The target is a bacterial winged helix-turn-helix transcriptional regulator.

Target sequence: MTTKATHSNLDHTLMALADPTRRAILQRLFHGEARVTELAQPFDMSLNAVSKHIRMLERAHLVRRRRSGREHFLSFNPRPFDEAASWLETQRAFWASRLDDLDALLRAEDGAAPKPPVGKRKGRARASR

Starting minibinder sequence: MESERRAERRARKFNLFMAAADILDKLAEEDGEPLSERQSVAVLFLAYLVAVAIVEEEERERQ

Folding the sequences together gives this model.
């Protein structure tokens, strides 16, 4: 089956966020633009390894790159993050509402009094409740 | 004033989400096994729930 008309960038965004190194990079860029070499310093990994993470973030559009001379500066783009957060909020609200519905149903059953039999048409096997 | 308060809540939620995701990753990796894709997305959802709950509690405390 072909790709449905779906949120393909949402999938890229969620996968990009699913890694602790990429989250650390985004947290650093949340506070301001940085050079690629600056981002690599706090990680115990090669510049090539950090660059692979950066490419995944760029594919999700979570990170923008600009060049100035021979330096590359990276900045956080909040838009795909906000879209993923919006989707997560939709899921939260949906399930919160379903749990409210369940609570209401359970409370209604808890407060229901047994009804006397109304004739016997309906309550043959059930009238022994 | 309101726009500054909203930006503060967004930044707080962002930071809590990232921290919660890191903690949940570590809790889920008890045997050193990497998480599956499905598990990783579940971690992000749970981290979001935690971040929202904390921000909402903080807002209630401010009255």

All structures and binding outcomes here are computed predictions, and none has been measured in an experiment.

## Mutant 1: D25E

What happens when D25E lengthens an acidic side chain on the binder's first helix?

Result: Predicted affinity is lower than for the starting design, which remains the reference, meaning the best design so far. D25 forms a salt bridge with target R23, and glutamate keeps that pairing while also resting against target P20. These contacts do not explain the decline.

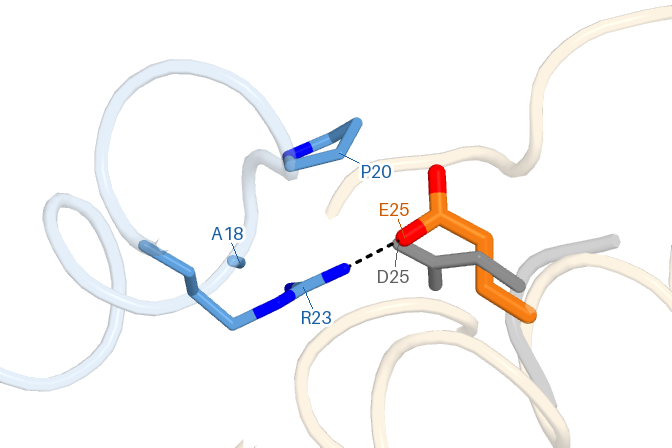
D25E beside target A18, P20 and R23, with the old side chain in gray, the new one in orange and target residues in blue. The close-ups each come from a single predicted structure, whose polar contacts are dashed; the text goes by what most predictions agree on, which may be fewer bonds.

## Mutant 2: M18I

How does M18I, a swap between hydrophobic residues on helix 1, affect the binder?

Result: The substitution is computed to be strongly unfavorable. Methionine lies against target R23, L26, Q27 and F81, whereas isoleucine reaches only R23. Binder V52 also loses touch with target R92. A long, flexible side chain probably spans this patch in a way that a shorter, branched one cannot.

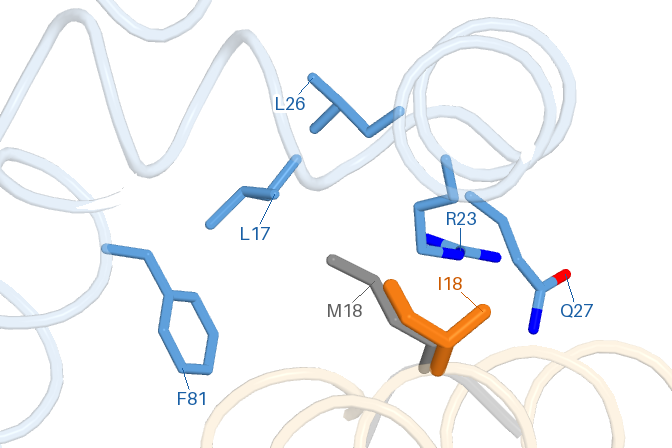
M18I with target L17, R23, L26, Q27 and F81.

## Mutant 3: Y48H

What does Y48H do by putting a smaller, polar ring on the binder's second helix?

Result: It is expected to hurt binding. Tyrosine sits against target L88, E89 and R92 and hydrogen bonds to E89. Histidine keeps L88 and E89, bonding to the latter's side chain and backbone, but both it and binder V52 are now out of contact with target R92. The extra hydrogen bonding apparently does not make up for the lost packing.

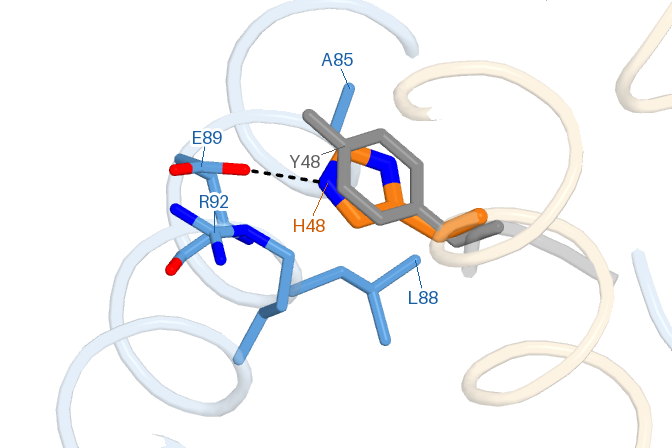
Y48H next to target A85, L88, E89 and R92.

## Mutant 4: R10S

What follows when R10S trades a long, positive side chain on binder helix 1 for a short, neutral one?

Result: Predicted affinity is much lower. R10 makes a salt bridge with target D82, and serine finds no lasting contact in its place. This suggests that the charge pair is an important anchor for this end of the helix.

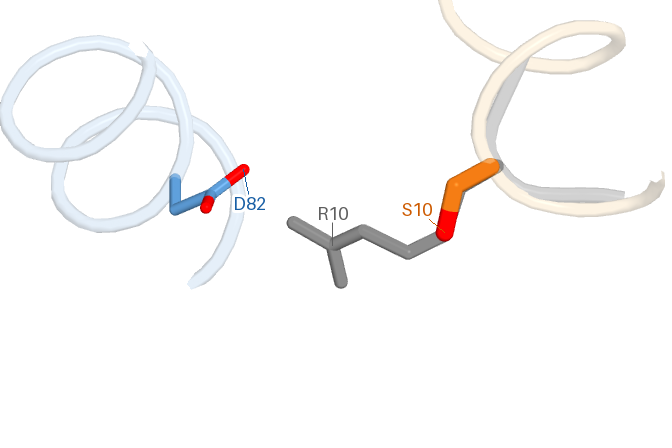
R10S and target D82.

## Mutant 5: F45L

How does the binder respond to F45L, which replaces an aromatic ring on helix 2 with a smaller hydrophobic group?

Result: The change is expected to hurt considerably. Phenylalanine meets target L88, Q91 and R92, while leucine retains only L88. Being hydrophobic seems insufficient here, and the ring's breadth and reach likely matter too.

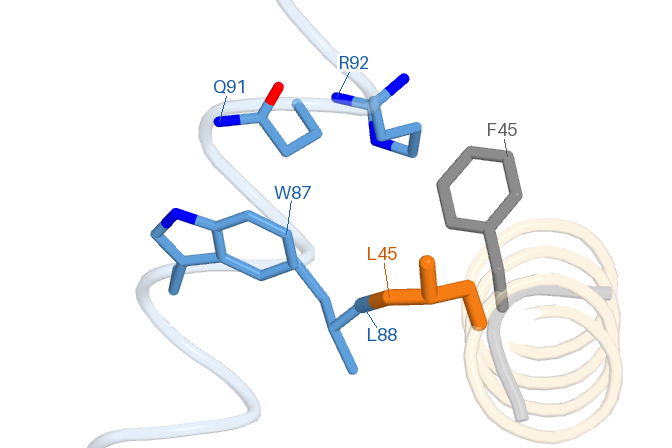
F45L alongside target W87, L88, Q91 and R92.

## Mutant 6: L44F

What about the opposite exchange one binder position earlier, L44F?

Result: This is computed to be highly unfavorable. Leucine nestles against target L14, L17 and A18. The mutant cannot be placed reliably on the target, so there are no new contacts to interpret. One possibility is that the rigid ring is too bulky for the space leucine fills.

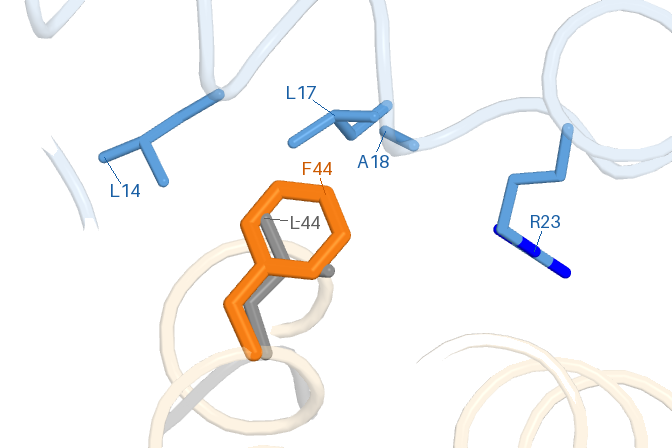
L44F with target L14, L17, A18 and R23.

## Mutant 7: Y48F

What is the effect of Y48F, which removes the hydroxyl from the binder's tyrosine?

Result: Predicted affinity is higher, and this mutant becomes the reference. The ring gives up target E89 and R92, including the hydrogen bond to E89. It keeps target L88 and settles among L10, F81, A84 and A85, a nonpolar patch of the target. With no hydroxyl to satisfy, it can plausibly bury itself where tyrosine and histidine are less comfortable.

The change spreads across the interface. Binder R10 gains packing against target F30, P78 and F81, while binder F17 loses target F81 and binder F45 loses target Q91 and R92.

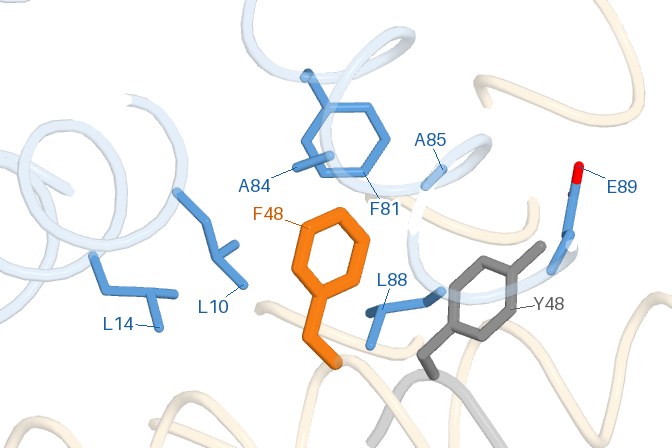
Y48F among target L10, L14, F81, A84, A85, L88 and E89.

## Mutant 8: N15Q

With Y48F carried forward, what comes of lengthening an amide on binder helix 1 through N15Q?

Result: Predicted affinity falls far below the reference. Asparagine has no persistent contact with the target, and glutamine only grazes target F30 and H31. Elsewhere, binder R10 loses target F30 and F81, and binder K13 loses a salt bridge to target E89. Those losses may outweigh the gains, which are binder F17 against target F81 and binder F45 against target W87.

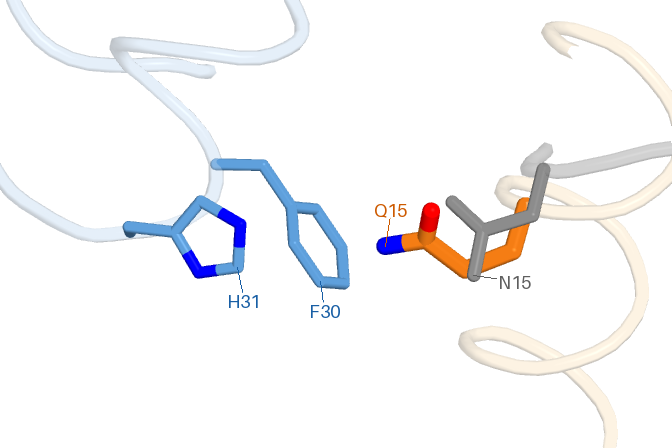
N15Q near target F30 and H31.

## Mutant 9: S40A

What happens when S40A takes a hydroxyl off binder helix 2?

Result: The substitution is computed to be unfavorable. Serine does not consistently touch the target, and alanine merely brushes target A18. The contacts offer no clear reason for the outcome.

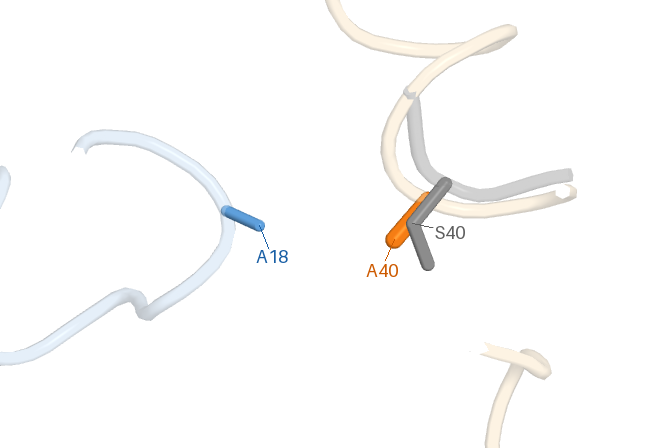
S40A and target A18.

## Mutant 10: F17Y

How does adding a hydroxyl to a ring on binder helix 1, with F17Y, play out?

Result: It is expected to hurt a great deal. F17 rests on target L17. Tyrosine keeps that contact, hydrogen bonds to the same residue's backbone and reaches target R23, while binder F45 picks up target W87. However, binder R10 and L44 lose target F30 and L14, respectively, and the salt bridge from binder K13 to target E89 disappears. Accommodating the hydroxyl may shift the binder at a cost that the new bond cannot repay.

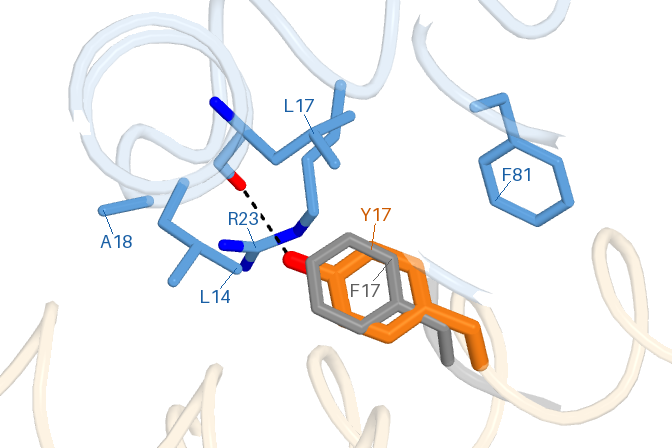
F17Y with target L14, L17, A18, R23 and F81.

## Mutant 11: D25E

What does D25E do in a binder that now contains Y48F?

Result: This time it is computed to be favorable, making D25E+Y48F the reference. Either acid forms a salt bridge with target R23, and the visible gain lies elsewhere, as binder F17 recovers its contact with target F81. The longer side chain may better suit the interface as rearranged by Y48F. The same substitution lowers predicted affinity in the starting design, so its effect depends on the background.

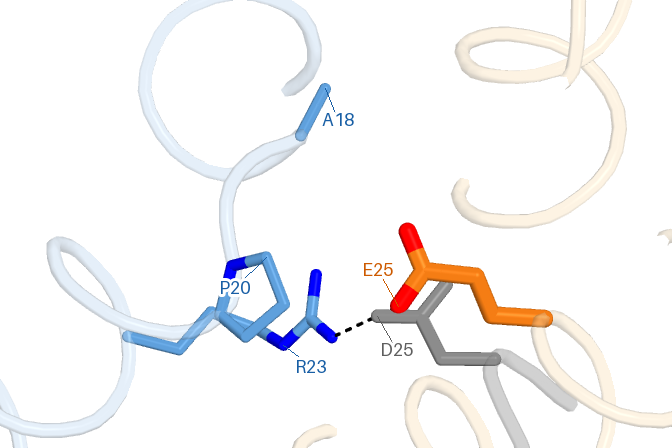
D25E with target A18, P20 and R23.

## Mutant 12: K13L

What changes when K13L replaces a charge on binder helix 1 with a hydrophobic side chain?

Result: Predicted affinity is about the same, so the reference keeps K13. Leucine preserves lysine's packing against target F81 but cannot form its salt bridge with target E89. Binder R9 pairs with E89 instead, which may compensate. On helix 2, binder L49 gains target L88, and binder V52 exchanges target A85 for R92.

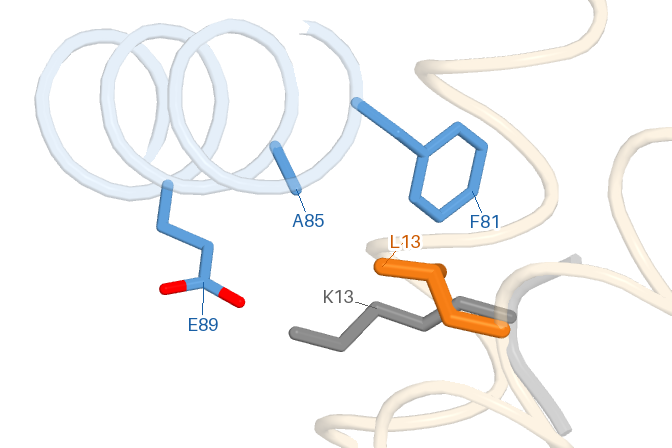
K13L beside target F81, A85 and E89.

## Mutant 13: R10S

How does R10S fare in the D25E+Y48F binder?

Result: It is expected to hurt. Arginine here lies along target P78, F81 and D82 and forms a salt bridge with D82, whereas serine offers only a hydrogen bond to D82. Binder K13 also loses target F81, and binder L49 replaces V52 against target L88. The hydrogen bond may be why the penalty is milder than in the starting design, but arginine is preferred in both settings.

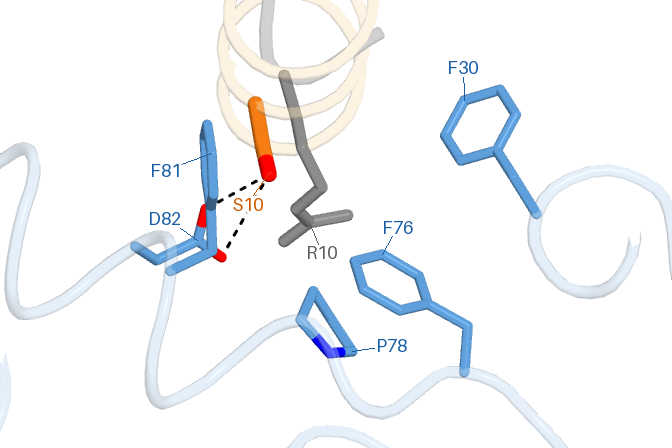
R10S with target F30, F76, P78, F81 and D82.

## Mutant 14: V52L

What does a little more bulk on binder helix 2, from V52L, do?

Result: The substitution is computed to be roughly neutral and is not carried forward. Valine and leucine both contact target A85, L88 and E89. Binder L49 gains target L88, and binder E56 is no longer close to the like charge of target E89, but binder R10 loses target F81. These shifts may simply balance out.

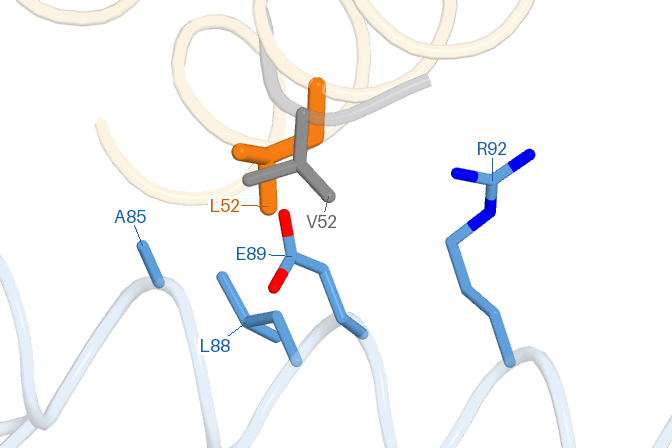
V52L next to target A85, L88, E89 and R92.

## Mutant 15: F14M

What happens when F14M exchanges a ring on binder helix 1 for a flexible chain?

Result: Predicted affinity is far lower. Phenylalanine spans target L26, Q27, F30, F76 and F81. Methionine holds on to the aromatic members of that group but misses L26 and Q27. A broad, flat ring probably fills this pocket more completely.

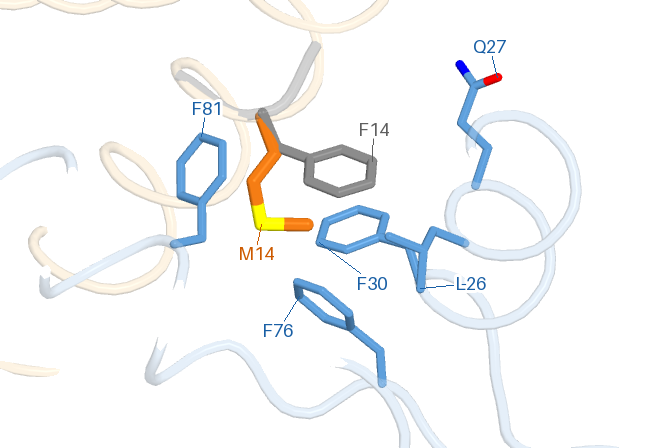
F14M among target L26, Q27, F30, F76 and F81.

## Mutant 16: L46K

How does L46K, which introduces a positive charge on binder helix 2, compare with the reference?

Result: Predicted affinity is essentially unchanged, and the reference stays as it is. Neither leucine nor lysine makes sustained contact with the target, consistent with a position outside the binding surface.

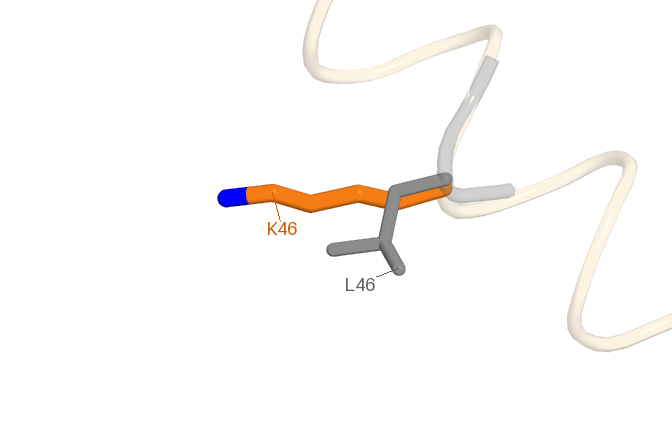
L46K, with no target residue near enough to be drawn.

## Mutant 17: M18E

What is the effect of placing an acid on binder helix 1 with M18E?

Result: It is computed to be strongly unfavorable. In the reference, methionine lies against target R23, L26 and Q27. The mutant's placement is too uncertain to assign contacts. Although target R23 is positive, the cost of partly burying a carboxylate may exceed any attraction. Together with M18I, this suggests that the position needs both reach and nonpolar character.

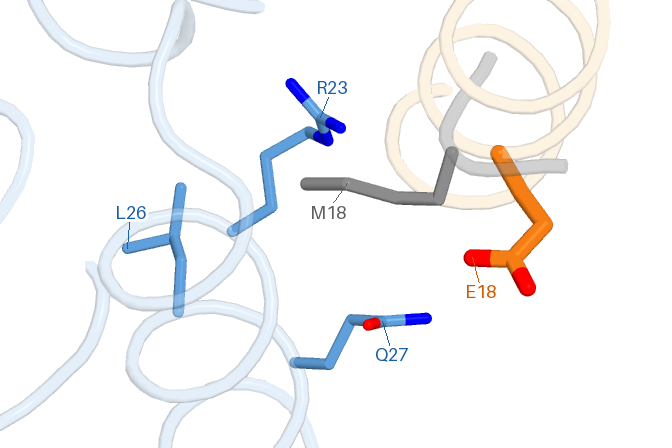
M18E overlaid on the reference's pose, with target R23, L26 and Q27.

## The final design

The best design overall is D25E+Y48F. Its predicted affinity is much higher than that of the starting design, and its interface is modelled with confidence.

Final sequence: MESERRAERRARKFNLFMAAADILEKLAEEDGEPLSERQSVAVLFLAFLVAVAIVEEEERERQ

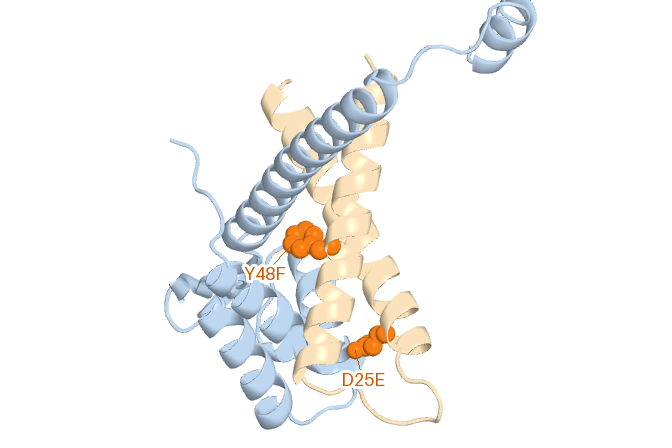
The whole final complex, with the target in pale blue, the binder in pale orange and the side chains changed by D25E+Y48F as orange spheres.

## What this target wants

The predictions favor a closely fitted hydrophobic core shared between the binder's helices. On helix 1, that means aromatic F14 in the pocket around target F30, F76 and F81, phenylalanine at 17 against target L14, L17 and F81, and long, nonpolar M18 across target R23, L26 and Q27. On helix 2, it means leucine at 44 against target L14, L17 and A18, with phenylalanines at 45 and 48 covering the patch around target L10 and L88.

Around this core, the predictions favor long side chains of complementary charge. Binder R10 pairs with target D82, while binder D22 and E25 pair with target R23, although glutamate at 25 is preferred only with F48 present. Binder positions 13, 46 and 52 are more forgiving, accepting K13L, L46K and V52L individually with little computed change.

The predictions argue against shortening R10, giving up the rings at 14 or 45, enlarging L44, or putting a branched or acidic residue at 18. They also disfavor N15Q and S40A, so a binder position with little target contact is not automatically free to change. Above all at 17 and 48, they favor plain phenylalanine over a more polar ring, even when that ring offers a hydrogen bond to the target.